# Substitutions in a minibinder against UPF0235 protein GJ688_01230

The target was the bacterial UPF0235 protein GJ688_01230, and the starting design was a 77-residue helical minibinder. All structures and outcomes here were computed, and none was confirmed by experiment.

Target sequence: MLWVQEVPGGVRFKIRVQPRASKNEVCGLLDDALKVRLTAPPVDGEANGACQAFFAKTLSLPKSQVRLVAGETSRTKTVEVIGVSKEQILKLFDSKQTSSV

Starting design: SRLAHEFEQGLYDDDIFGPMSPRDKIRVVEAGASALAGRVTERERRLAVEALLYVERDEEDPGVRAAMLRAAARLLQ

In silico complex, binder last:
């Protein structure tokens, strides 16, 4: 079950990063974290920036509304997104055929 | 080579490598480093070492951590 916490104006959730992938994508769940493949190298600043950019694009939000709040040097990170609901985040691991409408 | 790519990407694979016992993780890491030693390009070596060091940071088992560091050292020789 994905770890998701509501916060004022948004949500926090855990991700698990696979760096140096062929493309950026959500690829399911690992324990309580959303599995995310990123093309970025396993360098903290680059992986963290790629994570922020990926979720901003995926959720159609400004990058300033996505930040890392924990796990800056870990493969398991906590992401905070402002301007989305818990339901919108939960749909990401159902993302294969699910529209977020 | 395909072996080098598969070793690198296998370390990141939380569905296959992640759930292995510490003993099995050590075995895979040691076998992979042995198979690649002397058989990889400079780039392939760097990517394999990069993966070992990155994954090692999250590994909780001290034996597995040590094996990953030894494997990285072996590939750098």
């Amino acid at each position: 079950m994905l770890w998701v916490q509501e916060v004022p104006g948004g949500v926090r959730f855990k991700i698990r990063v696979q760096p140096r992938a062929s493309k950026n994508e959500v690829c399911g769940l690992l324990d309580d974290a959303l599995k995310v493949r990123l093309t970025a190298p396993p360098v903290d600043g680059e992986a963290n920036g790629a994570c922020q950019a990926f979720f901003a694009k995926t959720l159609s939000l400004p990058k300033s509304q996505v930040r890392l709040v924990a796990g800056e040097t870990s493969r398991t990170k906590t992401v905070e997104v402002i301007g989305v609901s818990k339901e919108q985040i939960l749909k990401l691991f159902d993302s294969k055929q699910t529209s977020s409408v | 080579s395909r072996l080098a790519h598969e070793f690198e990407q296998g370390l990141y694979d939380d569905d296959i490598f992640g759930p292995m016992s510490p003993r099995d993780k050590i075995r895979v890491v040691e076998a992979g480093a042995s198979a690649l030693a002397g058989r990889v390009t400079e780039r392939e070596r760097r990517l394999a070492v990069e993966a070992l060091l990155y994954v090692e940071r999250d590994e909780e088992d001290p034996g597995v951590r040590a094996a990953m560091l030894r494997a990285a050292a072996r590939l750098l020789q």

The binder met the target with helix 1, the following loop and helix 3. On helix 1, Q9 hydrogen-bonded to target Q18, while Y12 lay against target Q18 and P19. The loop's D14 and D15 formed salt bridges with basic target residues. Along helix 3, L47 and E50 met target R20, Y54 rested on target P19, P42 and R75, and R57 and D58 paired with target D44 and R16, respectively.

## 1. R to Q at position 45

Binder R45, on helix 3, had no stable contact with the target. Predicted binding was essentially unchanged, and the starting design remained the incumbent. Glutamine made no contact either, consistent with a position outside the interface.

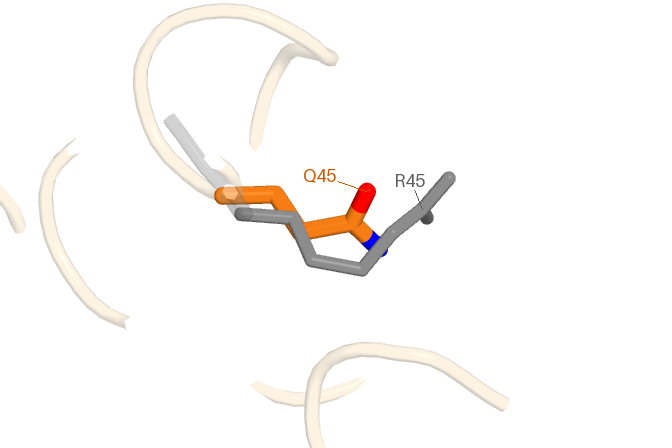
R to Q at position 45, with the old side chain gray and the new one orange; target residues, blue elsewhere, are too distant to appear. In every panel, a dashed line is a polar contact in that particular model; the description keeps to bonds found in a majority of the models.

## 2. Y to Q at position 12 and R to H at position 57

Binder Y12 touched target Q18 and P19 and made a backbone hydrogen bond with R75. Binder R57 paired with target D44 and bonded to the T73 backbone. The variant was a far poorer predicted binder. It could not be placed reliably on the target, and the loss could not be divided between the two substitutions.

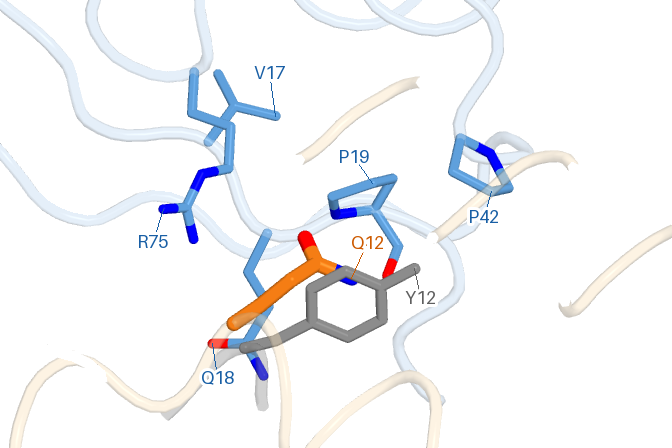
Y to Q at position 12, with target V17, Q18, P19, P42 and R75.

## 3. D to A at position 15

In the binder's loop, D15 formed a salt bridge with target K35. The substitution was expected to reduce affinity. No dependable binding arrangement emerged, but alanine cannot pair with lysine, so the missing charge was a plausible cause.

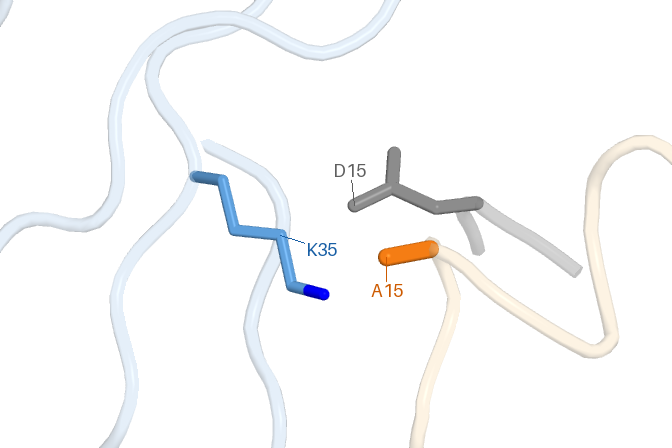
D to A at position 15, beside target K35.

## 4. E to L at position 50

Binder E50, on helix 3, lay against target R20 and P42 and formed a salt bridge with R20. The modelled interaction got stronger, and this variant became the incumbent.

Leucine only grazed target P42. Target R20 now paired with binder E8 and also sat near binder R43, while binder R57 lost its bond to target T73. Removing the glutamate may have freed R20 for a better partner, while putting a nonpolar group beside the proline.

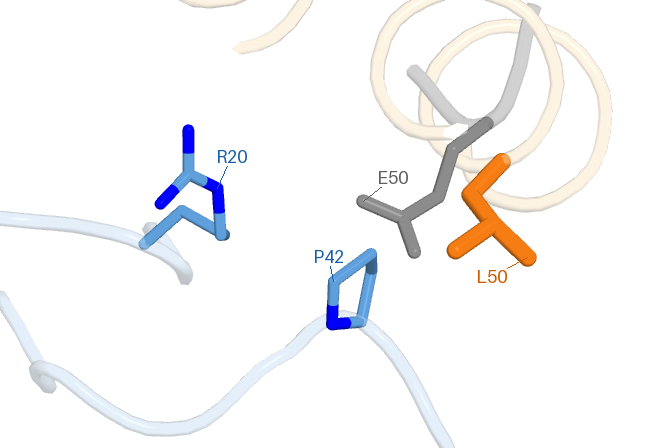
E to L at position 50, with target R20 and P42.

## 5. H to Y at position 5

On helix 1, binder H5 made no lasting target contact. Tyrosine was predicted to strengthen binding and was carried forward. It lay against target R20 and hydrogen-bonded to its backbone, while binder Q9 gained a bond to the backbone of target P19. The longer aromatic side chain probably anchored helix 1, outweighing lost packing between binder D58 and target R75.

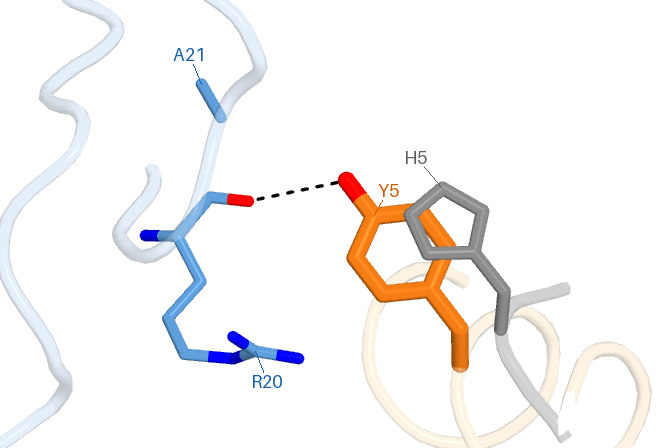
H to Y at position 5, with target R20 and A21.

## 6. D to Y at position 14

Binder D14 touched target R16 and L30 and formed salt bridges with R16 and R75. The substitution was predicted to be harmful. Tyrosine contacted all three, plus target Q18, and hydrogen-bonded to R75. However, both salt bridges vanished, as did the hydrogen bonds from binder Y5 and Q9. Broader packing apparently could not replace these polar contacts.

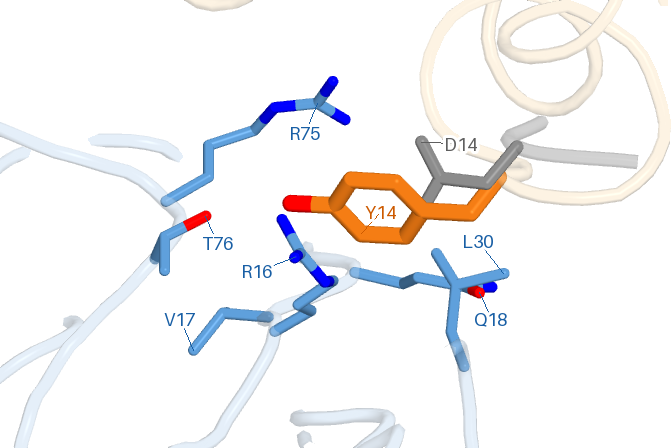
D to Y at position 14, with target R16, Q18, L30 and R75.

## 7. E to K at position 8 and L to K at position 50

Binder E8 paired with target R20, and L50 lightly touched target P42 and V43. The modelled interaction got much weaker, leaving no trustworthy placement. Two new positive charges near R20 probably repelled it, although neither lysine was tested alone.

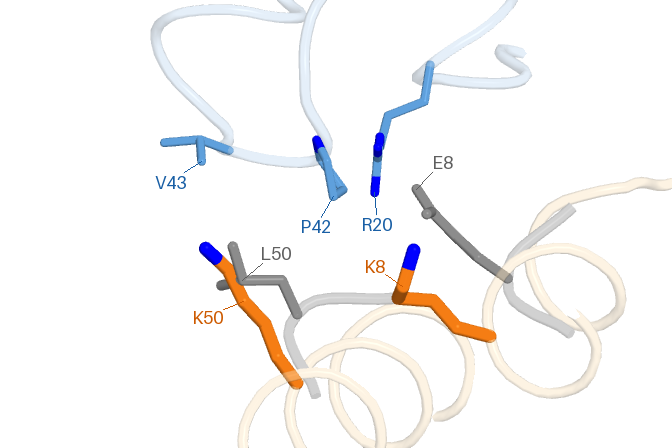
E to K at position 8 and L to K at position 50, with target R20, P42 and V43.

## 8. L to F at position 11 and R to Q at position 57

Binder L11, on helix 1, just reached target R75, while R57 formed a salt bridge with target D44. Together the substitutions were expected to reduce affinity sharply. F11 still only brushed R75, and Q57 merely grazed target T73. Losing the D44 salt bridge was a likely cause, but a cost from phenylalanine could not be excluded.

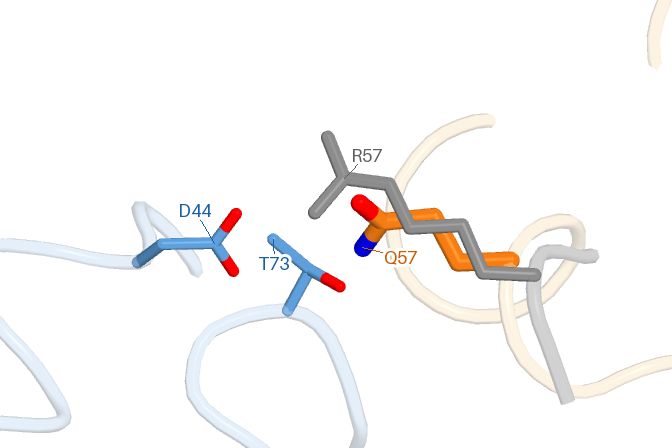
R to Q at position 57, with target D44 and T73.

## 9. D to K at position 58

Binder D58, on helix 3, paired with target R16 and hydrogen-bonded to S74 and the R75 backbone. Lysine was predicted to weaken binding greatly. The complex had no reliable geometry, plausibly because a hydrogen-bond acceptor had become a positive charge among arginines.

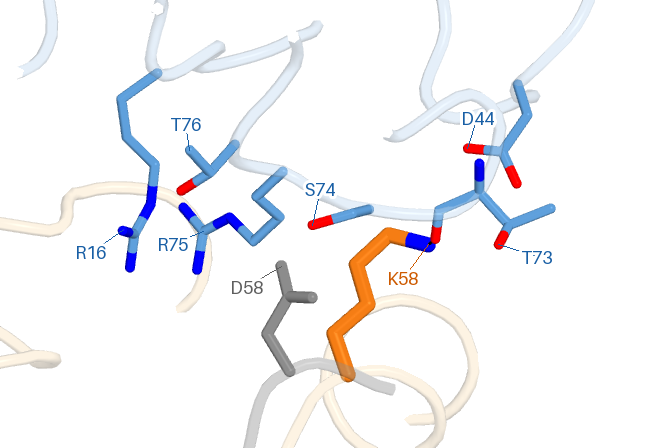
D to K at position 58, with target R16, D44, S74 and R75.

## 10. E to D at position 8

On helix 1, binder E8 lay against target R20 in a salt bridge. The variant was a poorer predicted binder. Aspartate kept both interactions, and binder R43 no longer sat near R20, so the contacts did not explain the result. The shorter side chain may have paired less comfortably.

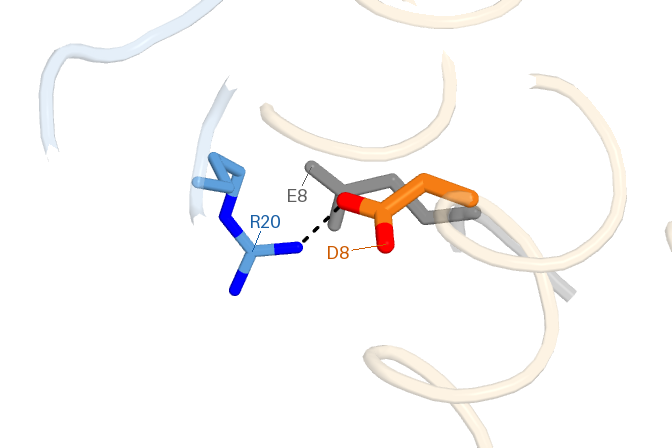
E to D at position 8, beside target R20.

## 11. Y to Q at position 12

Binder Y12 rested on target Q18, P19 and R75, with a backbone hydrogen bond to R75. This substitution alone was predicted to be very harmful. Glutamine retained Q18 and P19 but lost R75, and binder D14 also lost its salt bridge to R75. The ring likely helped hold that arginine in position.

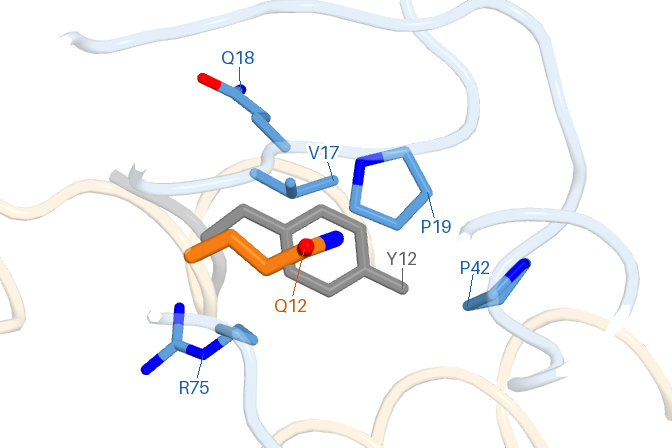
Y to Q at position 12, among target V17, Q18, P19, P42 and R75.

## 12. Y to M at position 54

Binder Y54, on helix 3, covered target P19, P42 and R75. Methionine was predicted to be harmless but offered no advantage, so tyrosine stayed. M54 kept contact with P42 and R75. Binder D58 traded its target S74 contacts for a salt bridge with R75, and binder R57 lost target D44. A flexible hydrophobic side chain seemed adequate here, perhaps helped by the new charge pair.

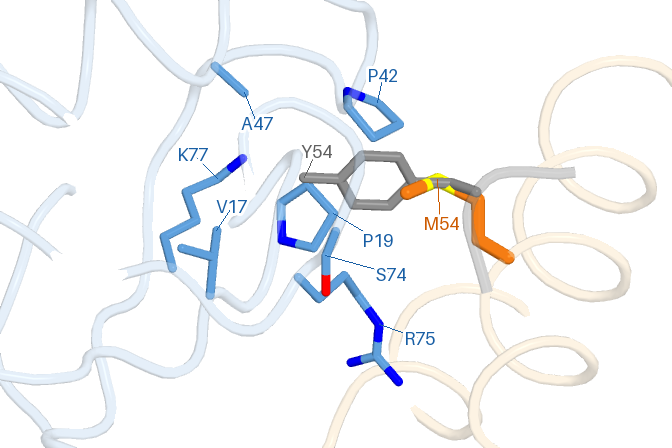
Y to M at position 54, with target P19, P42, S74 and R75.

## 13. L to Y at position 47 and A to L at position 48

On helix 3, binder L47 touched target R20, whereas A48 had no persistent target contact. The pair was expected to enhance affinity, and both entered the incumbent. Y47 lay against R20, L48 remained off the interface, and binder L50 settled against target V43. An aromatic face may suit arginine, or L48 may have supported the binder's fold; the two effects were not separated.

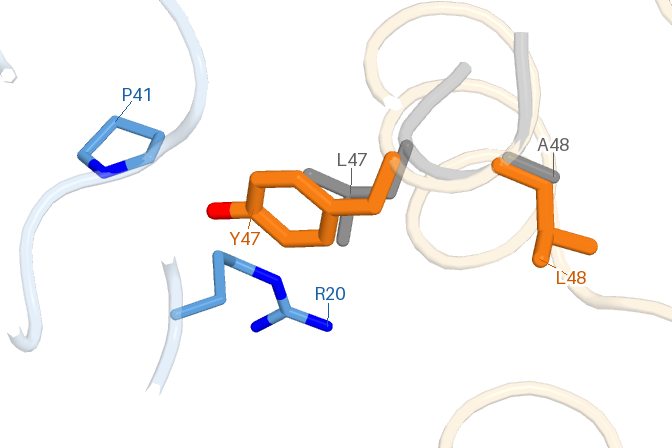
L to Y at position 47 and A to L at position 48, with target R20 and P41.

## 14. R to A at position 43

Binder R43, on helix 3, held a positive charge near target R20. Predicted affinity stayed about level, and arginine was retained. Alanine made no target contact, suggesting that the apparent repulsion had cost little.

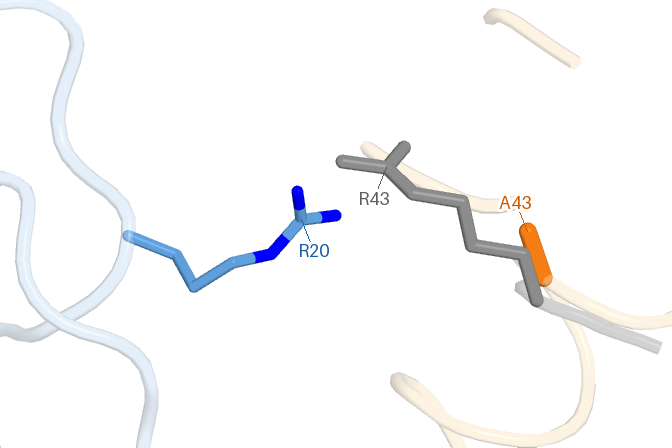
R to A at position 43, near target R20.

## 15. Y to F at position 12

Binder Y12 still contacted target Q18, P19 and R75. The substitution was predicted to be neutral and was not adopted. Phenylalanine touched target P19, P42 and R75 and kept the backbone hydrogen bond. Set beside the glutamine result, this suggested that the ring mattered and the hydroxyl was dispensable.

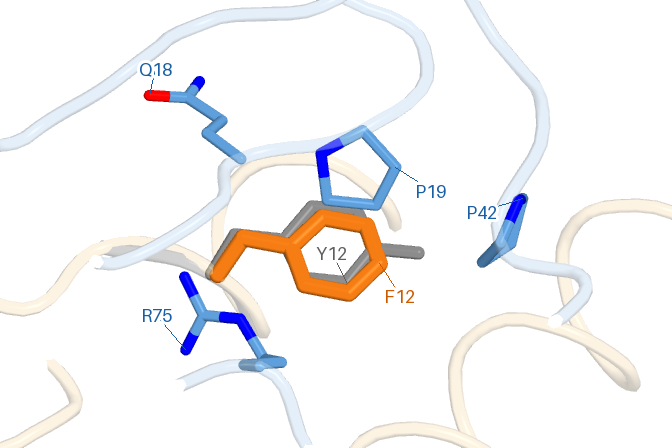
Y to F at position 12, with target Q18, P19, P42 and R75.

## 16. D to E at position 14 and Y to F at position 54

Binder D14 bridged target R16 and R75, while Y54 lay on target P19, P42 and R75. The modelled interaction got weaker. Both new residues preserved those contacts, but binder D58 lost its packing against target S74 and its bond to the R75 backbone. Either the longer acid or the missing hydroxyl might have disturbed this network.

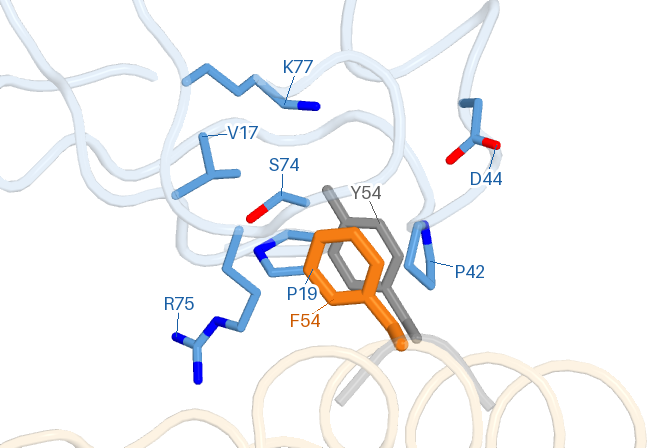
Y to F at position 54, with target P19, P42, S74 and R75.

## 17. L to I at position 50

Binder L50 sat against target V43. Isoleucine was predicted to weaken binding. It contacted target P42 instead, while binder Y12 lost target Q18, R57 lost its D44 salt bridge, and D58 lost its S74 hydrogen bond. Branching nearer the backbone may have shifted how the binder sat.

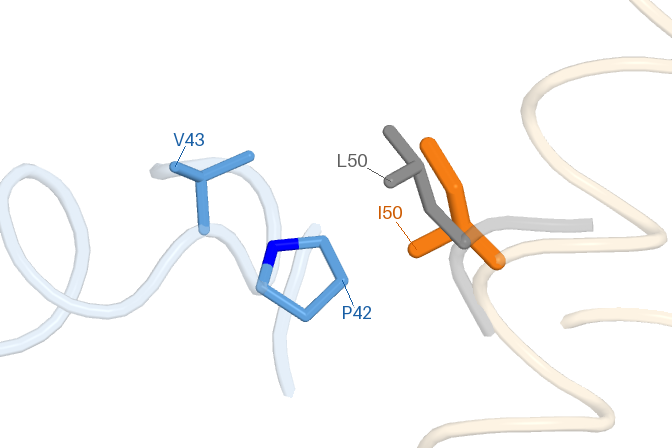
L to I at position 50, with target P42 and V43.

## The final design

The best design was variant 13, a far better predicted binder than the start. It carried H to Y at position 5, L to Y at position 47, A to L at position 48 and E to L at position 50.

Final sequence: SRLAYEFEQGLYDDDIFGPMSPRDKIRVVEAGASALAGRVTERERRYLVLALLYVERDEEDPGVRAAMLRAAARLLQ

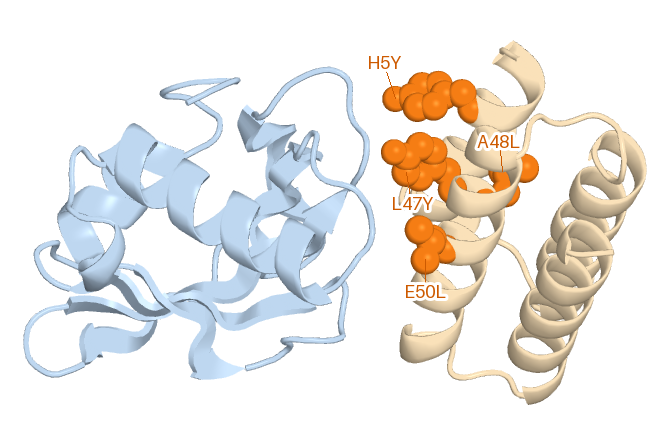
The final complex, with the target pale blue, the binder pale orange and side chains that differ from the start as orange spheres.

## What this target wants from a binder

The predictions favored acidic binder residues facing the target's basic ones: E8 at R20, D14 at R16 and R75, D15 at K35, and D58 at R16. They also favored an aromatic ring at binder position 12 and accepted tyrosine or methionine at 54. Around target R20 and V43, they preferred tyrosine at binder position 5, leucine at 50, and Y47 together with L48. Binder R57, opposite target D44, appeared worth keeping, although it was only replaced alongside other substitutions.

The predictions disfavored removing the acid at binder position 14 or 15, shortening it at 8, and placing glutamine at 12. They also went against lysine at 58, lysines at 8 and 50 together, and E14 combined with F54. An available salt bridge was not always preferable: at position 50, leucine gave stronger modelled binding than glutamate, and it also outdid its own isomer, isoleucine.